A single phenylalanine, set in a helix near several leucines, marks this site on a polyprotein from Oomycota. The sequence may be just one domain of that protein, and the design is a 64-residue minibinder. Every structure and outcome here comes from a computer model, so each is plausible but untested by experiment.

Target: MRMTLARKGLVDHIAIVKAENEWNDDWRAKDMKAFAIIAQGIEVEHQSKIRGANTAKQAWDLLREYYNRSNLQNRIALTRKLHDFKMEEGSNMASHLDRFGELVVAMEAVGDAMDESRQLVILLGSLPAEYETIVTVIENTKV

Starting binder: MTKEEKKEAVAFIAGYLLQSEELFNSVNENGVFSDLSGLSKEEIEKIARKNYKEILRIRRKLRQ

Predicted starting complex, target first:
Amino acid sequence: MRMTLARKGLVDHIAIVKAENEWNDDWRAKDMKAFAIIAQGIEVEHQSKIRGANTAKQAWDLLREYYNRSNLQNRIALTRKLHDFKMEEGSNMASHLDRFGELVVAMEAVGDAMDESRQLVILLGSLPAEYETIVTVIENTKV
Amino acid sequence: MTKEEKKEAVAFIAGYLLQSEELFNSVNENGVFSDLSGLSKEEIEKIARKNYKEILRIRRKLRQ
């Protein structure tokens, strides 16, 4: 979206604050064009996030704040899933490792990649009591 | 856990430990994997390496 605005010479309409008493007709027309590009570039479910905006910069800033909050909420939700991660009743190790792999990759995608040691601690802690012998041996193995 | 469930668990946990060759070797040498699965240490390493490759393949696919 930003590249589209730059190609049309509209990046100032999302980058700088211009007092409305300094707006001329050319600035207003370009601001309306920038706003339309922003509104057309978002999914219908997110259009409500810019309903209070009167300028392209206001719309851009509301969307940026919304996506930043959604990213934070996603990181918080993943961290909670990670700390509560347990093997499901009736599942097997293959599918449990697949579920764990999904969390590992999701954490990488949000910028919170886990090292191998942290991954092992979480995986071992997720296993039910039947696995206590394997878990104890691994935990007590000197590397 | 049934015998088959123990075998599967050992195979996949051992495959996961291959992220650290040193840890895998140390745990496999202890005999716990053999005792639970009934497999030899050599059989465990073979299936663990197969399963480790599959773990890497799935993670690579998820990253796409």
């Amino acid at each position: 979206m930003r590249m589209t605005l730059a190609r049309k010479g509209l990046v100032d309409h999302i980058a700088i604050v211009k007092a409305e008493n300094e707006w001329n007709d050319d600035w207003r027309a370009k601001d309306m064009k920038a706003f339309a590009i922003i509104a057309q570039g978002i999914e219908v479910e997110h259009q409500s996030k810019i309903r209070g905006a009167n300028t392209a910069k206001q719309a851009w800033d509301l969307l940026r704040e919304y996506y930043n909050r959604s990213n934070l909420q996603n990181r918080i939700a993943l961290t909670r899933k990670l700390h509560d991660f347990k093997m499901e009743e009736g599942s097997n190790m293959a599918s449990h490792l697949d579920r764990f792999g999904e969390l590992v990759v999701a954490m990488e995608a949000v910028g919170d990649a886990m090292d191998e040691s942290r991954q092992l601690v979480i995986l071992l802690g997720s296993l039910p009591a039947e696995y206590e012998t394997i878990v104890t041996v691994i935990e007590n193995t000197k590397v | 856990m049934t015998k088959e469930e123990k075998k599967e668990a050992v195979a996949f946990i051992a495959g996961y430990l291959l992220q650290s060759e040193e840890l895998f070797n140390s745990v496999n040498e202890n005999g716990v994997f053999s005792d639970l699965s009934g497999l030899s240490k050599e059989e465990i390493e073979k299936i663990a390496r197969k399963n480790y490759k599959e773990i890497l393949r799935i993670r690579r696919k998820l990253r796409q």

At the start, the binder's first helix lies along the target's Met93, Leu97, Phe100 and Leu123. Its second and third helices cover the stretch from Ile134 to Val143, and its fourth meets Glu102, Val105 and Glu108. Throughout, residues numbered above 64 are the target's and the rest are the binder's. Each step makes one mutation in the parent, the best design so far, which stays in place unless a replacement is named.

What does L62K do in the binder's fourth helix?

Prediction: The variant is predicted to bind far more weakly. Leu62 rests against the target's Glu102 and Val105. Lysine keeps these neighbours and forms salt bridges with Asp98 and Glu102, but elsewhere Leu17 and Val27 lose Ile138, and Leu23 loses Thr141. The new charge pairs apparently cannot make up for leucine's nonpolar fit.

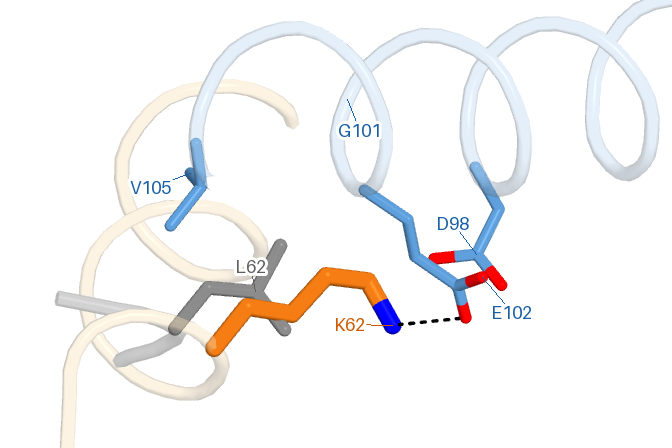
L62K beside Asp98, Glu102 and Val105, with the old side chain gray, the new one orange and target residues blue. The close-ups each come from a single predicted structure, whose polar contacts are dashed; the text counts only contacts that most of the models share.

How does V32Y fare in the third helix?

Prediction: Predicted binding is much weaker. Val32 makes a compact nonpolar contact with the target's Val137, whereas the tyrosine variant cannot be placed reliably on the target. The ring may be too large for this spot.

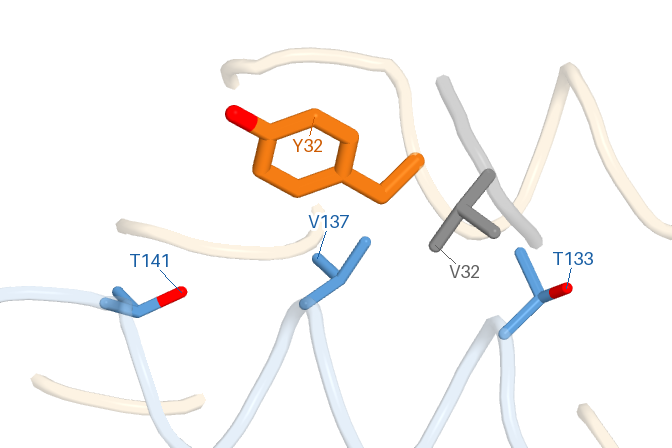
V32Y near the target's Thr133, Val137 and Thr141.

What follows from Y16W in the first helix?

Prediction: This mutation is expected to reduce affinity sharply. Tyr16 sits among the target's Phe100, Leu120 and Leu123 and hydrogen-bonds to Gln119. Tryptophan keeps Phe100 and Leu123 and reaches Leu97, but gives up Leu120 and the hydrogen bond. The binder's Ile13 and Leu17 lose contacts too, suggesting that the broader ring disturbs how the helix sits.

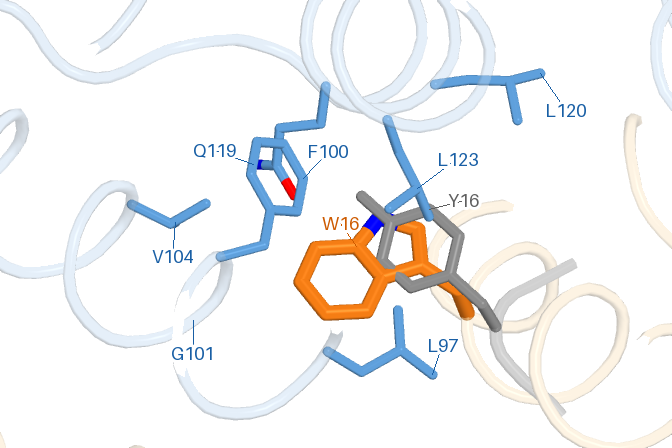
Y16W among the target's Leu97, Phe100, Gln119, Leu120 and Leu123.

And Y16N, at the same position?

Prediction: Here too, predicted binding is far weaker, and the model finds no trustworthy arrangement for the complex. Asparagine is short and polar, and probably cannot fill the space tyrosine occupies between Phe100, Leu120 and Leu123. Together with tryptophan, it suggests that both size and shape matter here.

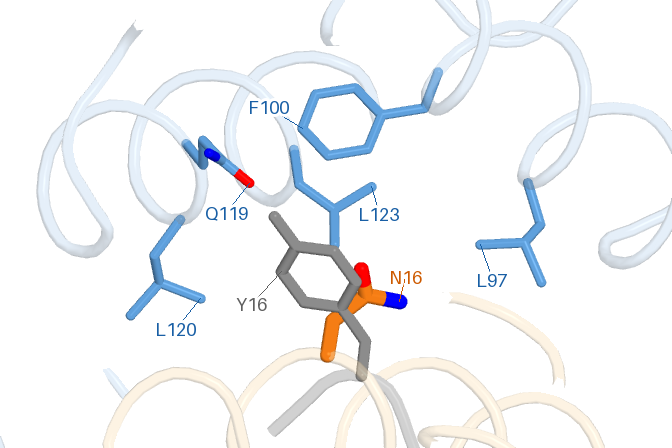
Y16N with the target's Phe100, Gln119, Leu120 and Leu123.

What is the effect of V27A in the second helix?

Prediction: The design is predicted to bind more weakly. Val27 lies against the target's Ile138 and Thr141, while alanine only grazes Thr141. The binder's Ser26 gains a hydrogen bond to the backbone of Lys142, but this seems not to repay the lost nonpolar contact.

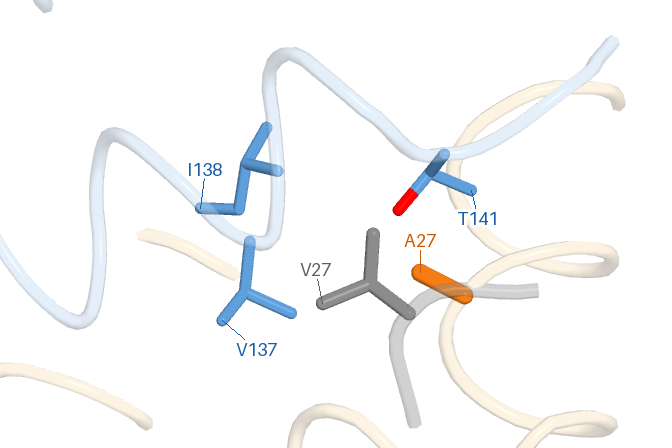
V27A beside the target's Val137, Ile138 and Thr141.

How does V10A play out in the first helix?

Prediction: It is expected to enhance affinity, and the variant becomes the parent. Val10 only brushes the target's Ile134, and alanine has no lasting contact at all. The binder's Val32 now reaches Ile134, so trimming a marginal side chain may let its neighbours settle closer.

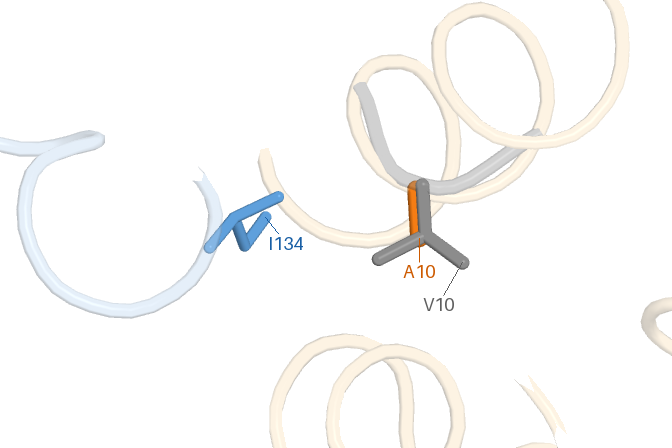
V10A next to the target's Ile134.

What happens with E8I, earlier in that helix?

Prediction: Predicted binding becomes much weaker. Glu8 lies against Asn92 in a target loop, and with isoleucine the binder's position is left uncertain. A branched, nonpolar side chain probably suits this polar edge poorly.

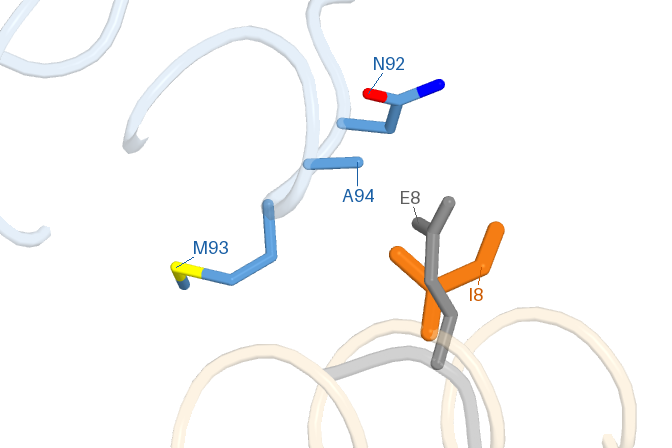
E8I laid onto the parent's pose, near the target's Asn92, Met93 and Ala94.

What does V32L bring to the third helix?

Prediction: A large reduction in affinity is expected. Val32 now fits against both Ile134 and Val137, and the leucine variant yields no dependable model of the complex. Leucine is just as nonpolar but longer, so, as with tyrosine, crowding is the likely cause.

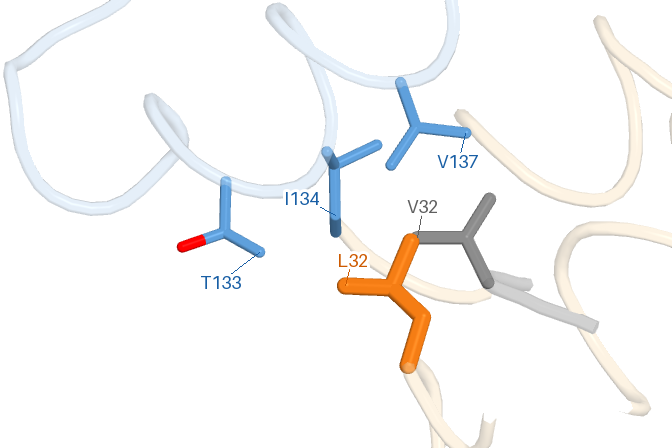
V32L with the target's Thr133, Ile134 and Val137.

How does the same swap, V27L, fare in the second helix?

Prediction: This variant is predicted to bind much more weakly. Valine nestles against Ile138 and Thr141, but with leucine the model cannot settle on a placement. Since alanine also falls short, the position seems to call for something close to valine's size.

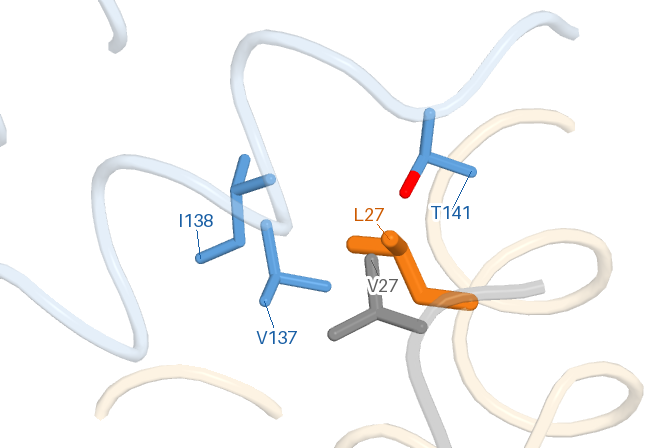
V27L near the target's Val137, Ile138 and Thr141.

What comes of L62D?

Prediction: Predicted binding is far weaker, and no convincing docked structure emerges. Aspartate removes the nonpolar surface that Leu62 offers to Val105. It also puts a negative charge near the target's Glu102, which probably adds repulsion.

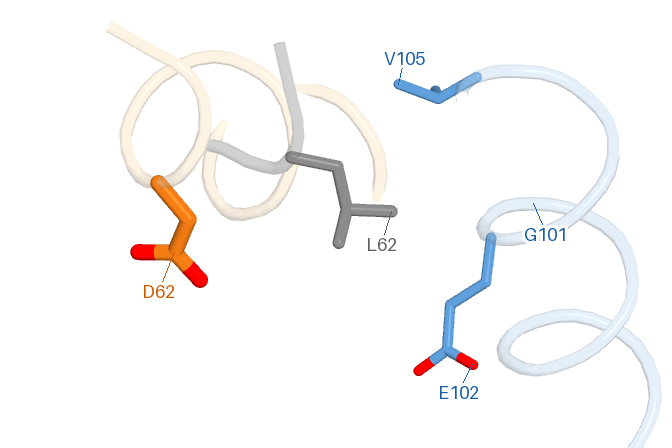
L62D laid onto the parent's pose, beside the target's Gly101, Glu102 and Val105.

What does E4K do near the start of the binder?

Prediction: The charge reversal is expected to reduce affinity greatly. Neither glutamate nor lysine keeps in regular contact with the target. Elsewhere, Glu8 loses Asn92 and Asn30 loses Val137, while Gln19 gains Glu116. These small shifts do not readily explain so large an effect.

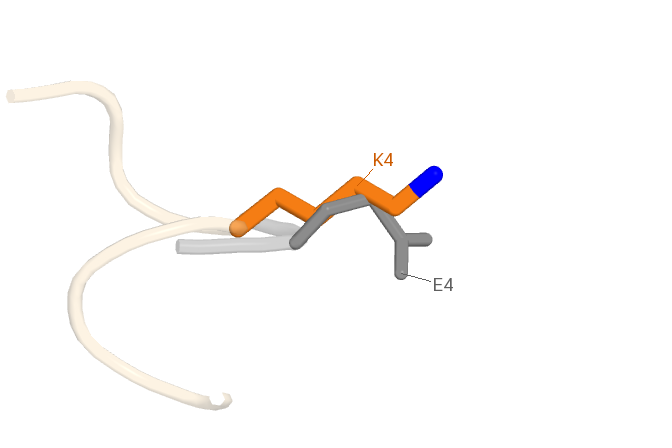
E4K, with no target residue close enough to be drawn.

How does I58R fare in the fourth helix?

Prediction: The variant is predicted to bind more tightly and takes over as the parent, carrying V10A with it. Ile58 hardly reaches the target's Asp98, whereas the long, positively charged arginine forms a salt bridge with it. Elsewhere, Glu8 gains contact with Met93 and a hydrogen bond to the backbone of Ala94, and Val32 reaches Thr133. The mutation seems to add a charge pair at little cost in packing.

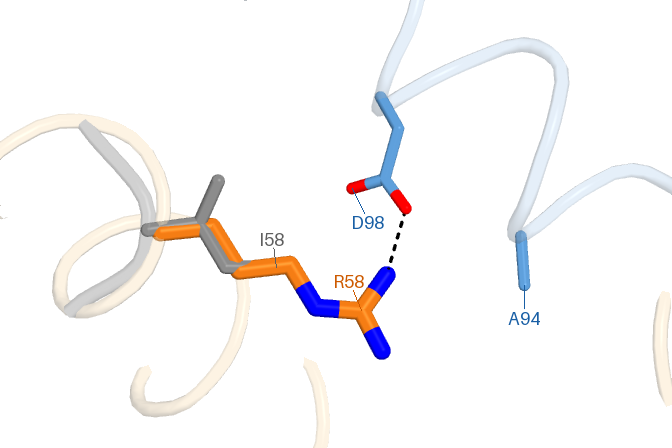
I58R with the target's Ala94 and Asp98.

What about L62G, one helical turn away?

Prediction: Predicted binding is much weaker. In this parent, Leu62 covers Gly101, Glu102 and Val105, and glycine retains only a faint touch on Val105. Glu8 also loses its hydrogen bond to Ala94, and Tyr16 loses Leu97. Glycine can loosen a helix, but what it shares with lysine and aspartate is the absence of leucine's branched nonpolar surface.

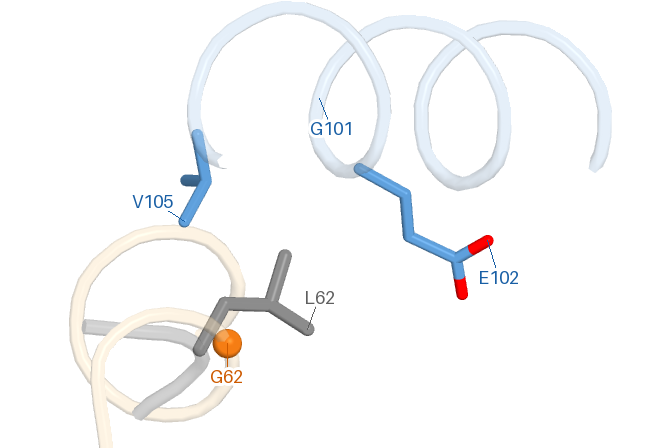
L62G beside the target's Gly101, Glu102 and Val105.

What is the result of F33Y in the third helix?

Prediction: The design is predicted to bind far more weakly. Phe33 leans on the target's Ile134, and the tyrosine variant has no well-defined position on the target. The only addition is a hydroxyl, which may lack room or a polar partner, though the contacts cannot show which.

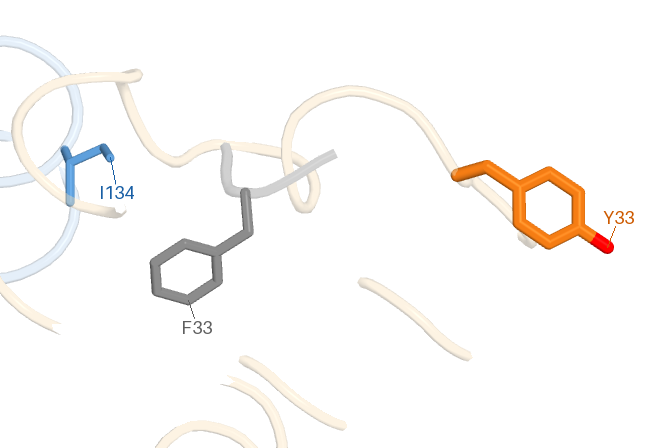
F33Y laid onto the parent's pose, next to the target's Ile134.

How does I13D turn out in the first helix?

Prediction: It is expected to reduce affinity severely. Ile13 sits among the target's Met93, Tyr131 and Ile134, and with aspartate the modelled complex becomes unreliable. Burying a charge in such a nonpolar patch is usually costly, because it must shed water without gaining a partner.

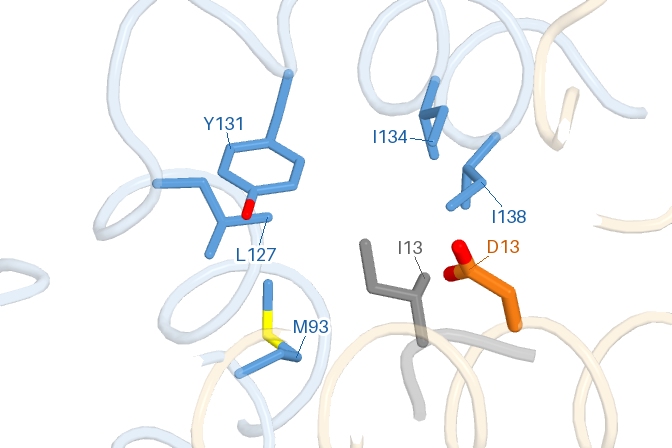
I13D laid onto the parent's pose, among the target's Met93, Tyr131 and Ile134.

What does E8L change?

Prediction: Predicted binding is far weaker, with the binder's placement in doubt. Glu8 now touches Asn92 and Met93 and hydrogen-bonds to the backbone of Met93 and Ala94. Leucine's side chain cannot form hydrogen bonds, and neither can isoleucine's, which points to a need for a polar group here.

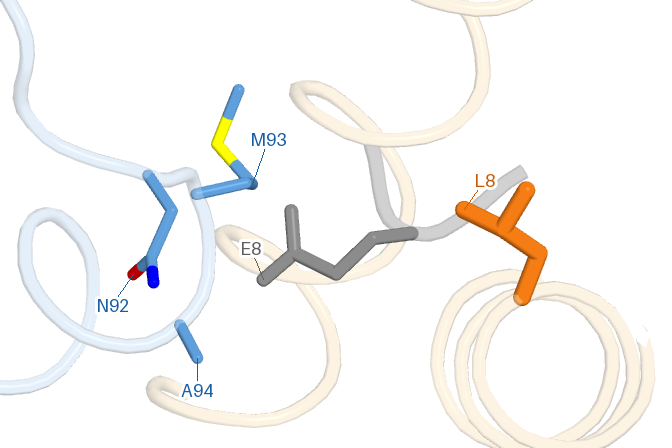
E8L laid onto the parent's pose, near the target's Asn92, Met93 and Ala94.

How does I13Y compare with the parent?

Prediction: It is predicted to bind much more weakly, and the model gives no firm answer on where it sits. Tyrosine is probably too bulky for the space isoleucine fills between Met93, Tyr131 and Ile134. Like aspartate, it also brings a polar group into oily surroundings.

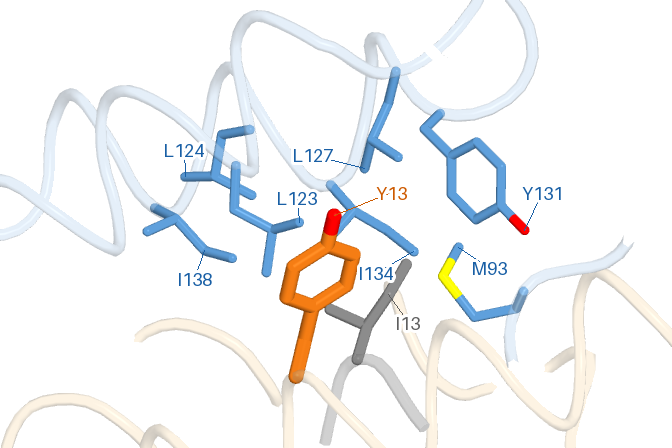
I13Y among the target's Met93, Leu127, Tyr131 and Ile134.

What does E22K do in the second helix?

Prediction: Predicted binding is about the same, and the parent is kept. Glu22 rests on Val143 at the end of the target chain, while lysine only skims it. This contact appears to contribute little, and either charge is tolerated.

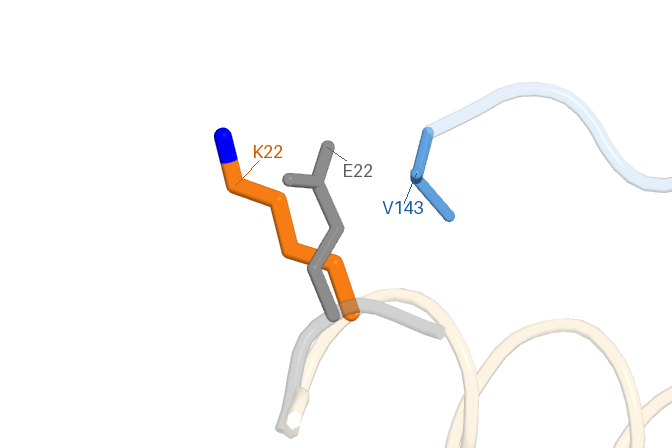
E22K beside the target's Val143.

What happens with V27Y?

Prediction: A steep reduction in affinity is expected. Tyrosine keeps valine's contacts with Ile138 and Thr141, adds Val143 and hydrogen-bonds to the backbone of Ile138. Ile13, Tyr16 and Leu17 also gain contacts, but Glu8 loses its hold on Asn92 and Met93. The large ring may shift the whole binder, so a richer set of local contacts need not mean a better fit.

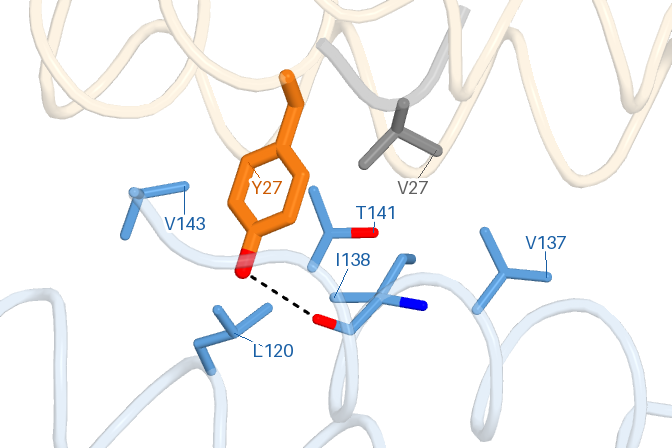
V27Y with the target's Ile138, Thr141 and Val143.

The best design overall carries V10A and I58R. It is predicted to bind far more tightly than the starting binder, and its interface is modelled with confidence.

Final binder: MTKEEKKEAAAFIAGYLLQSEELFNSVNENGVFSDLSGLSKEEIEKIARKNYKEILRRRRKLRQ

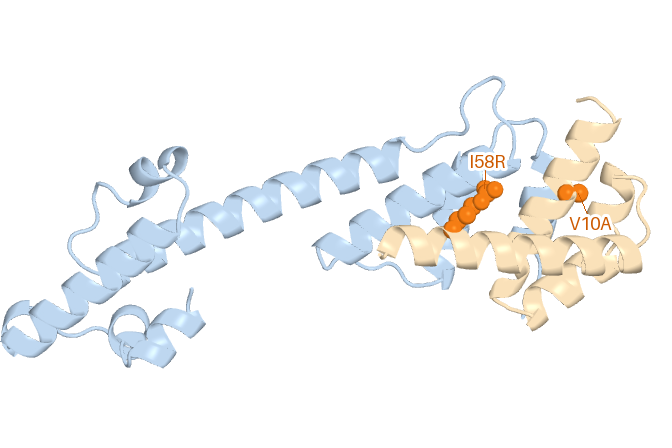
The whole final complex, with the target pale blue, the binder pale orange and the side chains that differ from the start as orange spheres.

For this target, the predictions favor a closely fitted nonpolar core. They favor tyrosine at binder position 16, against Leu97, Phe100, Leu120 and Leu123, and isoleucine at 13, between Met93, Tyr131 and Ile134. Small, branched valines at 27 and 32 and phenylalanine at 33 suit the stretch from Thr133 to Thr141, while leucine at 62 covers Gly101, Glu102 and Val105. Position 10 does better with alanine than with valine.

Around that core, they favor polar side chains with a partner in reach: glutamate at 8 for the backbone of Met93 and Ala94, and arginine at 58 for Asp98. Phe12, Arg59 and Arg63 also meet the target, though no step tests them, and position 22 accepts either charge. The changes to avoid are enlarging the snug side chains at 13, 16, 27, 32 and 33, shrinking those at 16, 27 and 62, putting charge at 13 or 62, making position 8 nonpolar and, for reasons that remain unclear, placing lysine at 4.